# Point mutations in a nanobody designed against a Bifidobacterium helix-turn-helix regulator

The target is a helix-turn-helix transcriptional regulator from Bifidobacterium: MSEPAMDDLRRLVVDLDRDLAGLRDVVGVRRSVALADGDCDVSVTAIGANLLRLRDPVCTQAQLAQMMRRDGYKWSASTVWAIETGQRNLRLDEAVRVVQHLGYGVDALFELISPVKAGGES

The starting binder is a nanobody (VHH): EVQLQESGGGLVQAGGSLRLSCAASGRTSNIHTMGWFRQAPGKEREFVAEIKWSDGNTYYADSVKGRFTISRDNAKNTVYLQMNSLKPEDTAVYYCAAKVVTVTTTGYWGQGTQVTVSS

Structure prediction before any mutation:
Amino acid sequence: MSEPAMDDLRRLVVDLDRDLAGLRDVVGVRRSVALADGDCDVSVTAIGANLLRLRDPVCTQAQLAQMMRRDGYKWSASTVWAIETGQRNLRLDEAVRVVQHLGYGVDALFELISPVKAGGES
Amino acid sequence: EVQLQESGGGLVQAGGSLRLSCAASGRTSNIHTMGWFRQAPGKEREFVAEIKWSDGNTYYADSVKGRFTISRDNAKNTVYLQMNSLKPEDTAVYYCAAKVVTVTTTGYWGQGTQVTVSS
């Protein structure tokens, strides 16, 4: 392998490593718990609507609650109802288990905290 | 907004039957699920039964399975809870509930109807 080609490969690896580190910082900063002021994308109502969207095609409220109980959580169908209607918070540890039980990857945590899309203004 | 109006509660002897009704009115086109919850004195409100509006599938708490039947009349936006083989532990205020989905999910509750099962 020629020296110039190896130098190019080394430079590419260094650049990729730096870009990845930068991306981790951006993702990590945006994942920090936001202050109660301003336009935080995380809300109890948004999480509830997103949970319904992710759960409804997969299982019932009672079935999700049963799966959470296997993990040692004190969940009932009422618990799921309360979370989905914004009456109860979904804790982070609960959220990880929920998305796993629904058959999604851990990336679905981003789906739970995504802003809900307005249907339209009248 | 959705309004829920319950009826059919009352006093009944153990082993008896009672039928609850809940009529939904207002902006009912976005109802996702309707169902029944109950709350006994000093206890948290608990799920009893639900019916999913899109497919009519029904789901029940284990404590009422085989004794209670939820059904609907789509033309009237009404759900029913047929309660058979009633037990004193079924004594509670029964609430109709609706889950309405637009851009968000909103839960609506009826006023509650008392069901008392005497031994």

The site is largely helical. Target W81 is surrounded by binder T33, F37, A97, K99 and W109, while target T45, A49 and L52 meet the nanobody's CDR3 loop. Target R55, D56, Q61 and E84 supply charged and polar groups. Numbering is sequential along each chain and follows no antibody scheme. All structures are predicted, and every verdict on binding is computed from their interfaces rather than measured.

## K99S

With K99S in CDR3, the nanobody is predicted to bind more weakly than the starting design. The lysine forms a salt bridge with target E84, hydrogen bonds to Q61 and lies against L52, W81 and T85, although it also sits near the like charge of R55. The serine design cannot be placed reliably on the target. Serine is short and uncharged, so it probably gives up more than it gains by easing any repulsion from R55.

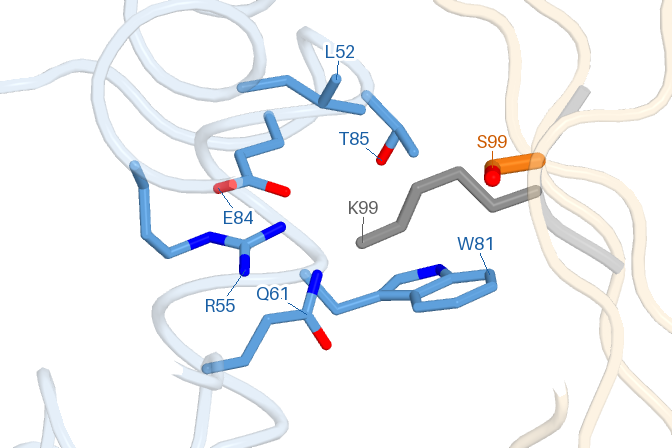
K99S beside target L52, R55, Q61, W81, E84 and T85, with the old side chain in gray, the new one in orange and target residues in blue. The close-ups each come from a single predicted structure, whose polar contacts are dashed; some don't hold up in repeat predictions, and the text doesn't count them.

## K99R

Computed binding goes down sharply with K99R. Arginine keeps the positive charge that pairs with target E84, yet no dependable binding arrangement emerges. Charge alone therefore seems insufficient: the broad guanidinium group may fit poorly among target Q61, W81 and E84, where lysine places a compact amine. The starting sequence remains the working design.

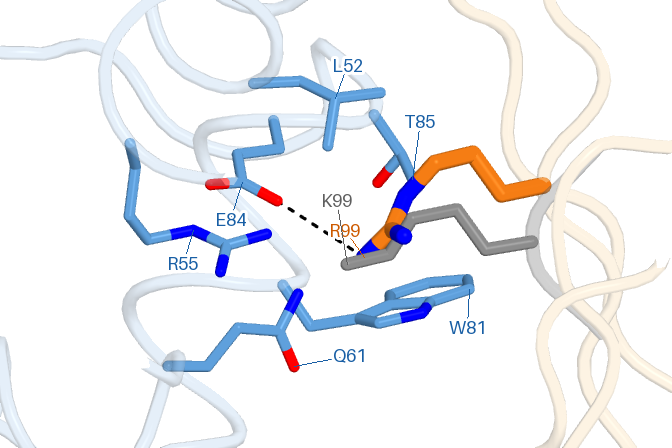
K99R with target L52, R55, Q61, W81, E84 and T85.

## T106K

The CDR3 mutation T106K leaves predicted binding about the same and is not kept. Both threonine and lysine only graze target T85, suggesting that a longer, charged side chain has room here but finds no useful partner.

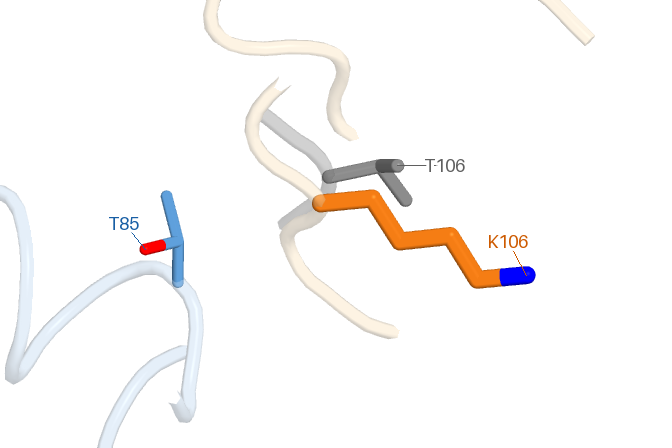
T106K next to target T85.

## T105S

The T105S design is predicted to bind more tightly and becomes the working design. Threonine at this CDR3 position rests against target A49, L52 and E84. Serine keeps the A49 contact and hydrogen bonds to the backbone of E84, while its own backbone bonds to that of target T45. Elsewhere, binder K99 loses its contact with target L52. Removing threonine's methyl group plausibly lets the loop settle closer to the helices, exchanging some packing for well-placed hydrogen bonds.

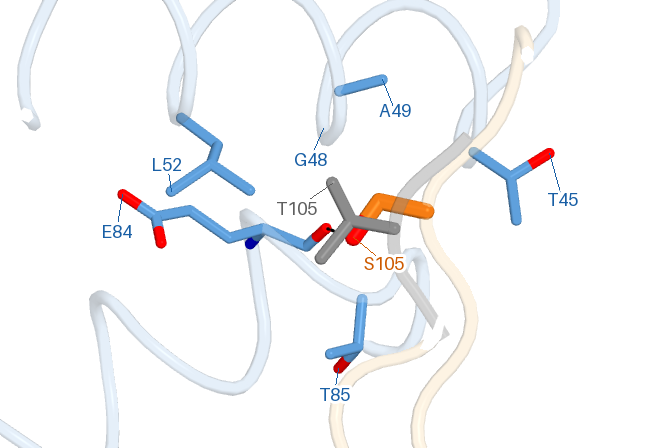
T105S among target T45, G48, A49, L52, E84 and T85.

## T106P

T106P is computed to be strongly unfavorable and is discarded. The threonine makes only glancing contact with target T45 and T85, but with proline the model finds no convincing complex. Since lysine is tolerated here, the likely cause lies in the backbone. Proline restricts its angles and removes an amide hydrogen, which could distort the loop beside binder S105.

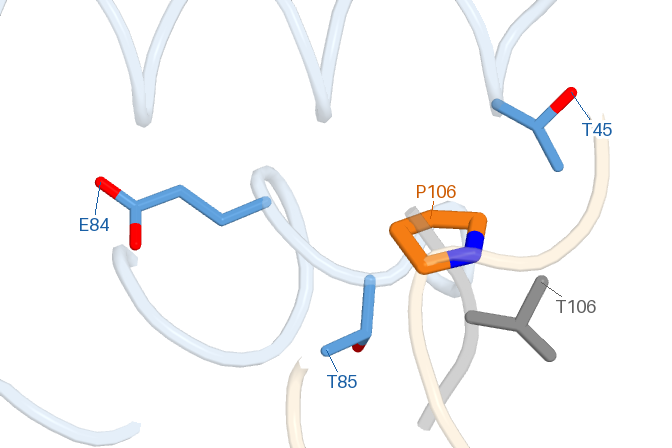
T106P with target T45, E84 and T85.

## H32Y

With H32Y in CDR1, computed binding goes up substantially. The histidine, which hydrogen bonds to target D56 in the starting complex, only leans on target L52 in the working design. Tyrosine lies against both residues and hydrogen bonds to D56, and binder E50 gains a hydrogen bond to target W81. A larger ring tipped with a hydroxyl appears well suited to spanning a hydrophobic leucine and a nearby carboxylate. The working design now carries H32Y and T105S.

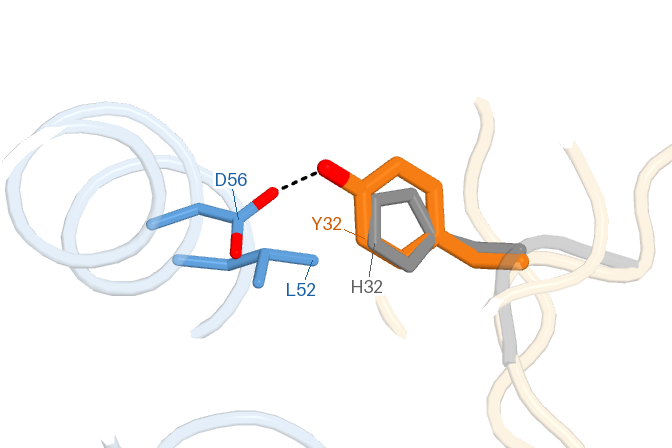
H32Y beside target L52 and D56.

## G107Q

By the model, G107Q makes the nanobody far less likely to bind, so glycine stays. This CDR3 residue hydrogen bonds through its backbone to target Q87, whereas the glutamine design has no trustworthy placement. A side chain may crowd the target here, or the loop may need a backbone conformation that glycine adopts more easily.

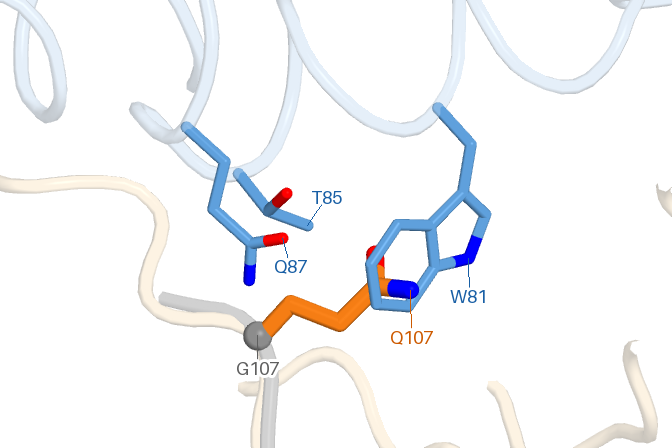
G107Q laid onto the earlier design's pose, with target W81, T85 and Q87.

## E50Q

The CDR2 mutation E50Q gives a design predicted to bind much more weakly, and it is set aside. The glutamate hydrogen bonds to target Q61 and W81; with glutamine, the geometry of the complex becomes uncertain. The two side chains are similar in size, which points to the carboxylate itself. It accepts hydrogen bonds at both oxygens and may also help offset the positive charges of binder K99 and target R55.

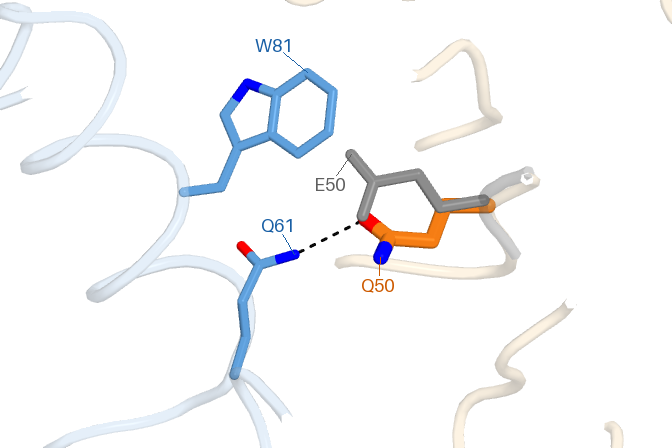
E50Q with target Q61 and W81.

## Y59Q

Computed binding is essentially unchanged by Y59Q in CDR2. Glutamine preserves the tyrosine's contact with target T60 and adds a hydrogen bond to the backbone of target Q61, but the bond between binder G107 and target Q87 disappears. Gain and loss may cancel, and the working design keeps Y59.

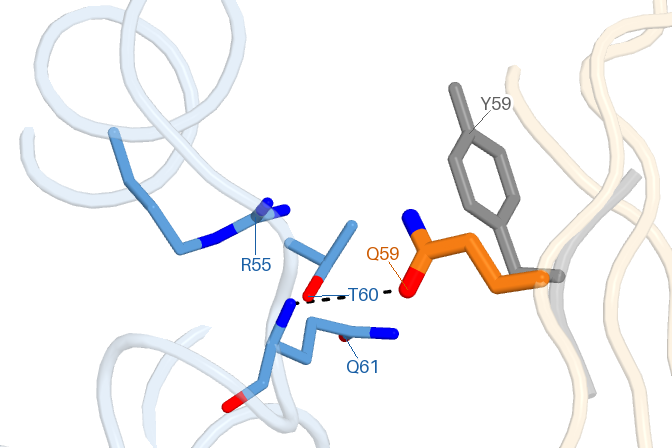
Y59Q near target R55, T60 and Q61.

## V103N

V103N is computed to be roughly neutral and is not carried forward. Valine and asparagine both rest against target V116, in a loop near the target's C-terminus. This CDR3 contact apparently does not require a hydrophobic side chain.

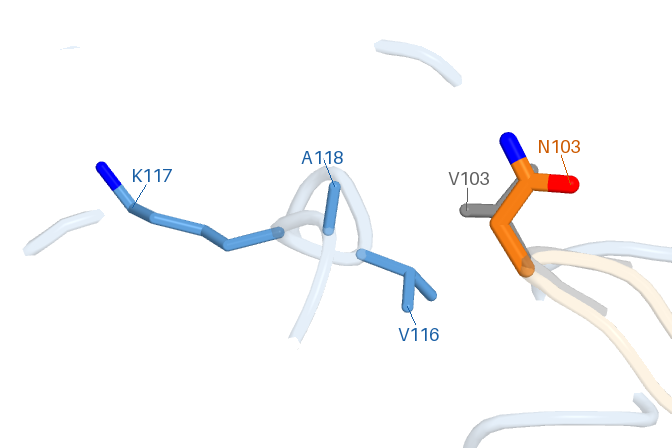
V103N alongside target V116, K117 and A118.

## Y108W

The Y108W design is predicted to bind about as well as the working design, which stays as it is. Either aromatic residue, at the end of CDR3, merely brushes target W81. Binder T106 picks up a contact with target T45, without evident benefit.

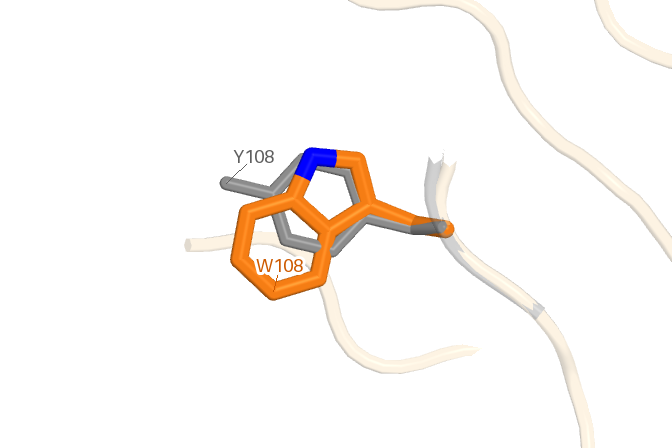
Y108W, with no target residue near enough to be drawn.

## Y108Q

Y108Q sends computed binding steeply down and is rejected. Whereas tyrosine brushes target W81, glutamine makes no consistent contact, and the nanobody shifts on the target. Binder V101 leaves target L52, and binder G107 and W109 both lose their hydrogen bonds to target Q87. Given that tryptophan is tolerated, an aromatic ring here probably supports the shape of CDR3 and so positions other residues for contact.

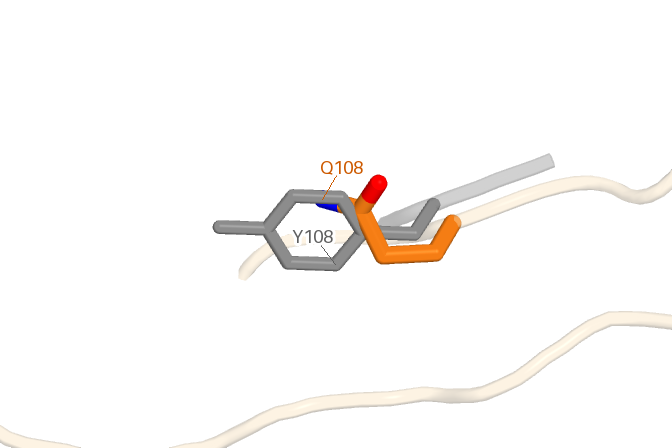
Y108Q, with no target residue within drawing distance.

## K99M

The K99M design is far less likely to bind, by the model, and lysine is retained. Methionine still lies against target W81 and T85 but lacks the salt bridge to E84 and the hydrogen bond to Q61. Binder E50 also loses its bonds to target Q61 and W81. New hydrogen bonds, from the backbone of binder R45 to target S78 and from binder S105 to the backbone of target A49, do not compensate. Taken with the serine and arginine designs, this suggests that the position needs both lysine's slender chain and its charged tip.

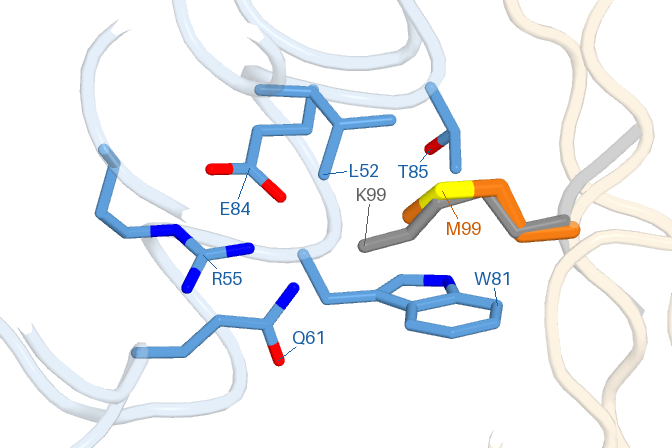
K99M among target L52, R55, Q61, W81, E84 and T85.

## E50K

The charge reversal E50K is computed to be highly unfavorable and is dropped. Lysine cannot take over the glutamate's role of accepting hydrogen bonds from target Q61 and W81, and the model settles on no clear complex. Another positive charge near target R55 and binder K99 may add repulsion, although E50Q indicates that losing the carboxylate is already costly.

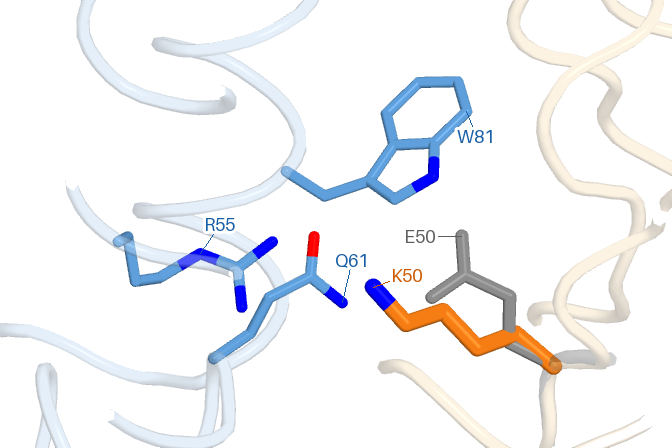
E50K laid onto the earlier design's pose, with target R55, Q61 and W81.

## S105I

With S105I, the nanobody is predicted to bind more weakly, so serine stays. Isoleucine contacts target A49, L52 and T85 but makes neither of serine's hydrogen bonds, to the T45 and E84 backbones. Binder V101, T104 and G107 also lose their respective contacts with target L52, A46 and Q87. Like threonine, this branched side chain may keep the loop from seating closely.

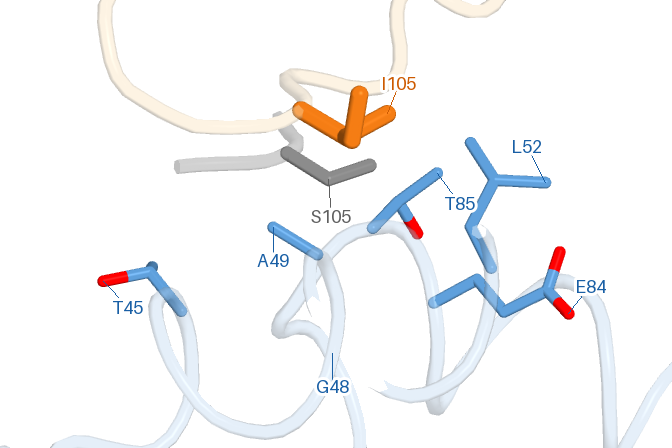
S105I with target T45, G48, A49, L52, E84 and T85.

## S105G

Computed binding goes far down with S105G, which is not adopted. Serine touches target A49 and bonds to the T45 and E84 backbones, whereas the glycine complex is too uncertain for contacts to be assigned. Small size thus seems to explain only part of serine's advantage. Glycine has no hydroxyl to offer E84 and may leave the loop too flexible.

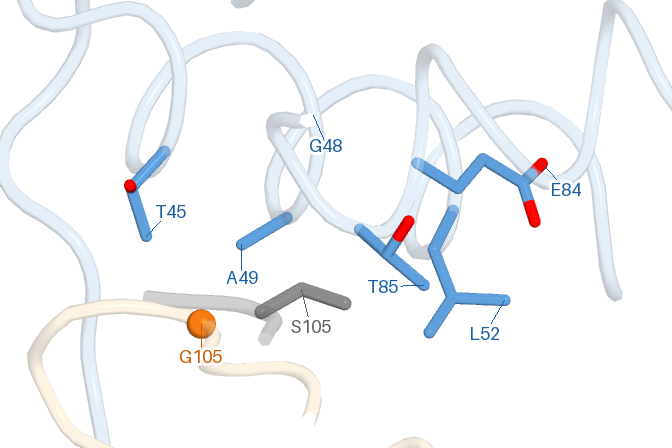
S105G beside target T45, G48, A49, L52, E84 and T85.

## H32Y with T105S

The best design overall combines H32Y and T105S, has a confidently modelled interface, and is predicted to bind far more tightly than the starting nanobody: EVQLQESGGGLVQAGGSLRLSCAASGRTSNIYTMGWFRQAPGKEREFVAEIKWSDGNTYYADSVKGRFTISRDNAKNTVYLQMNSLKPEDTAVYYCAAKVVTVTSTGYWGQGTQVTVSS

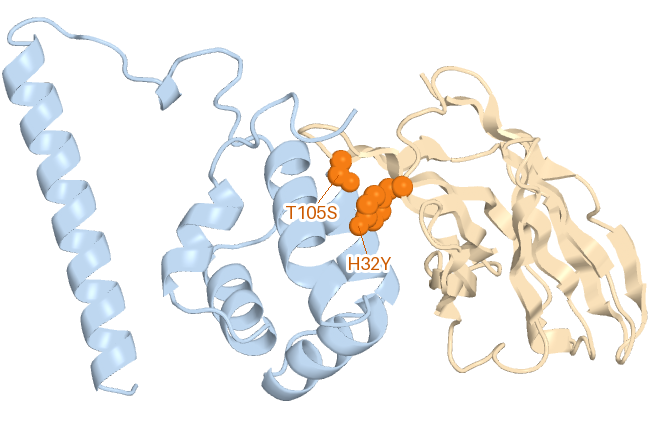
The whole final complex, with the target in pale blue, the binder in pale orange and the side chains introduced by H32Y and T105S as orange spheres.

Against this target, the predictions favor a pair of charged binder residues beside target W81: glutamate at 50, bonding to Q61 and W81, and lysine at 99, bonding to Q61 and E84. Binder F37, A97 and W109 also enclose W81, and binder F47 meets target A77 and S78, although no mutation tests these positions. The model prefers tyrosine at 32 to span target L52 and D56, and the small, hydroxyl-bearing serine at 105 to engage the target's backbone. It also favors glycine at 107 and an aromatic residue at 108, probably to preserve the shape of CDR3.

Positions 59, 103 and 106 accept the polar replacements tried, with no clear computed gain. The predictions argue against removing or reversing the charge at 50, replacing K99 even with arginine, placing a branched residue or glycine at 105, and introducing proline at 106 or glutamine at 107 or 108.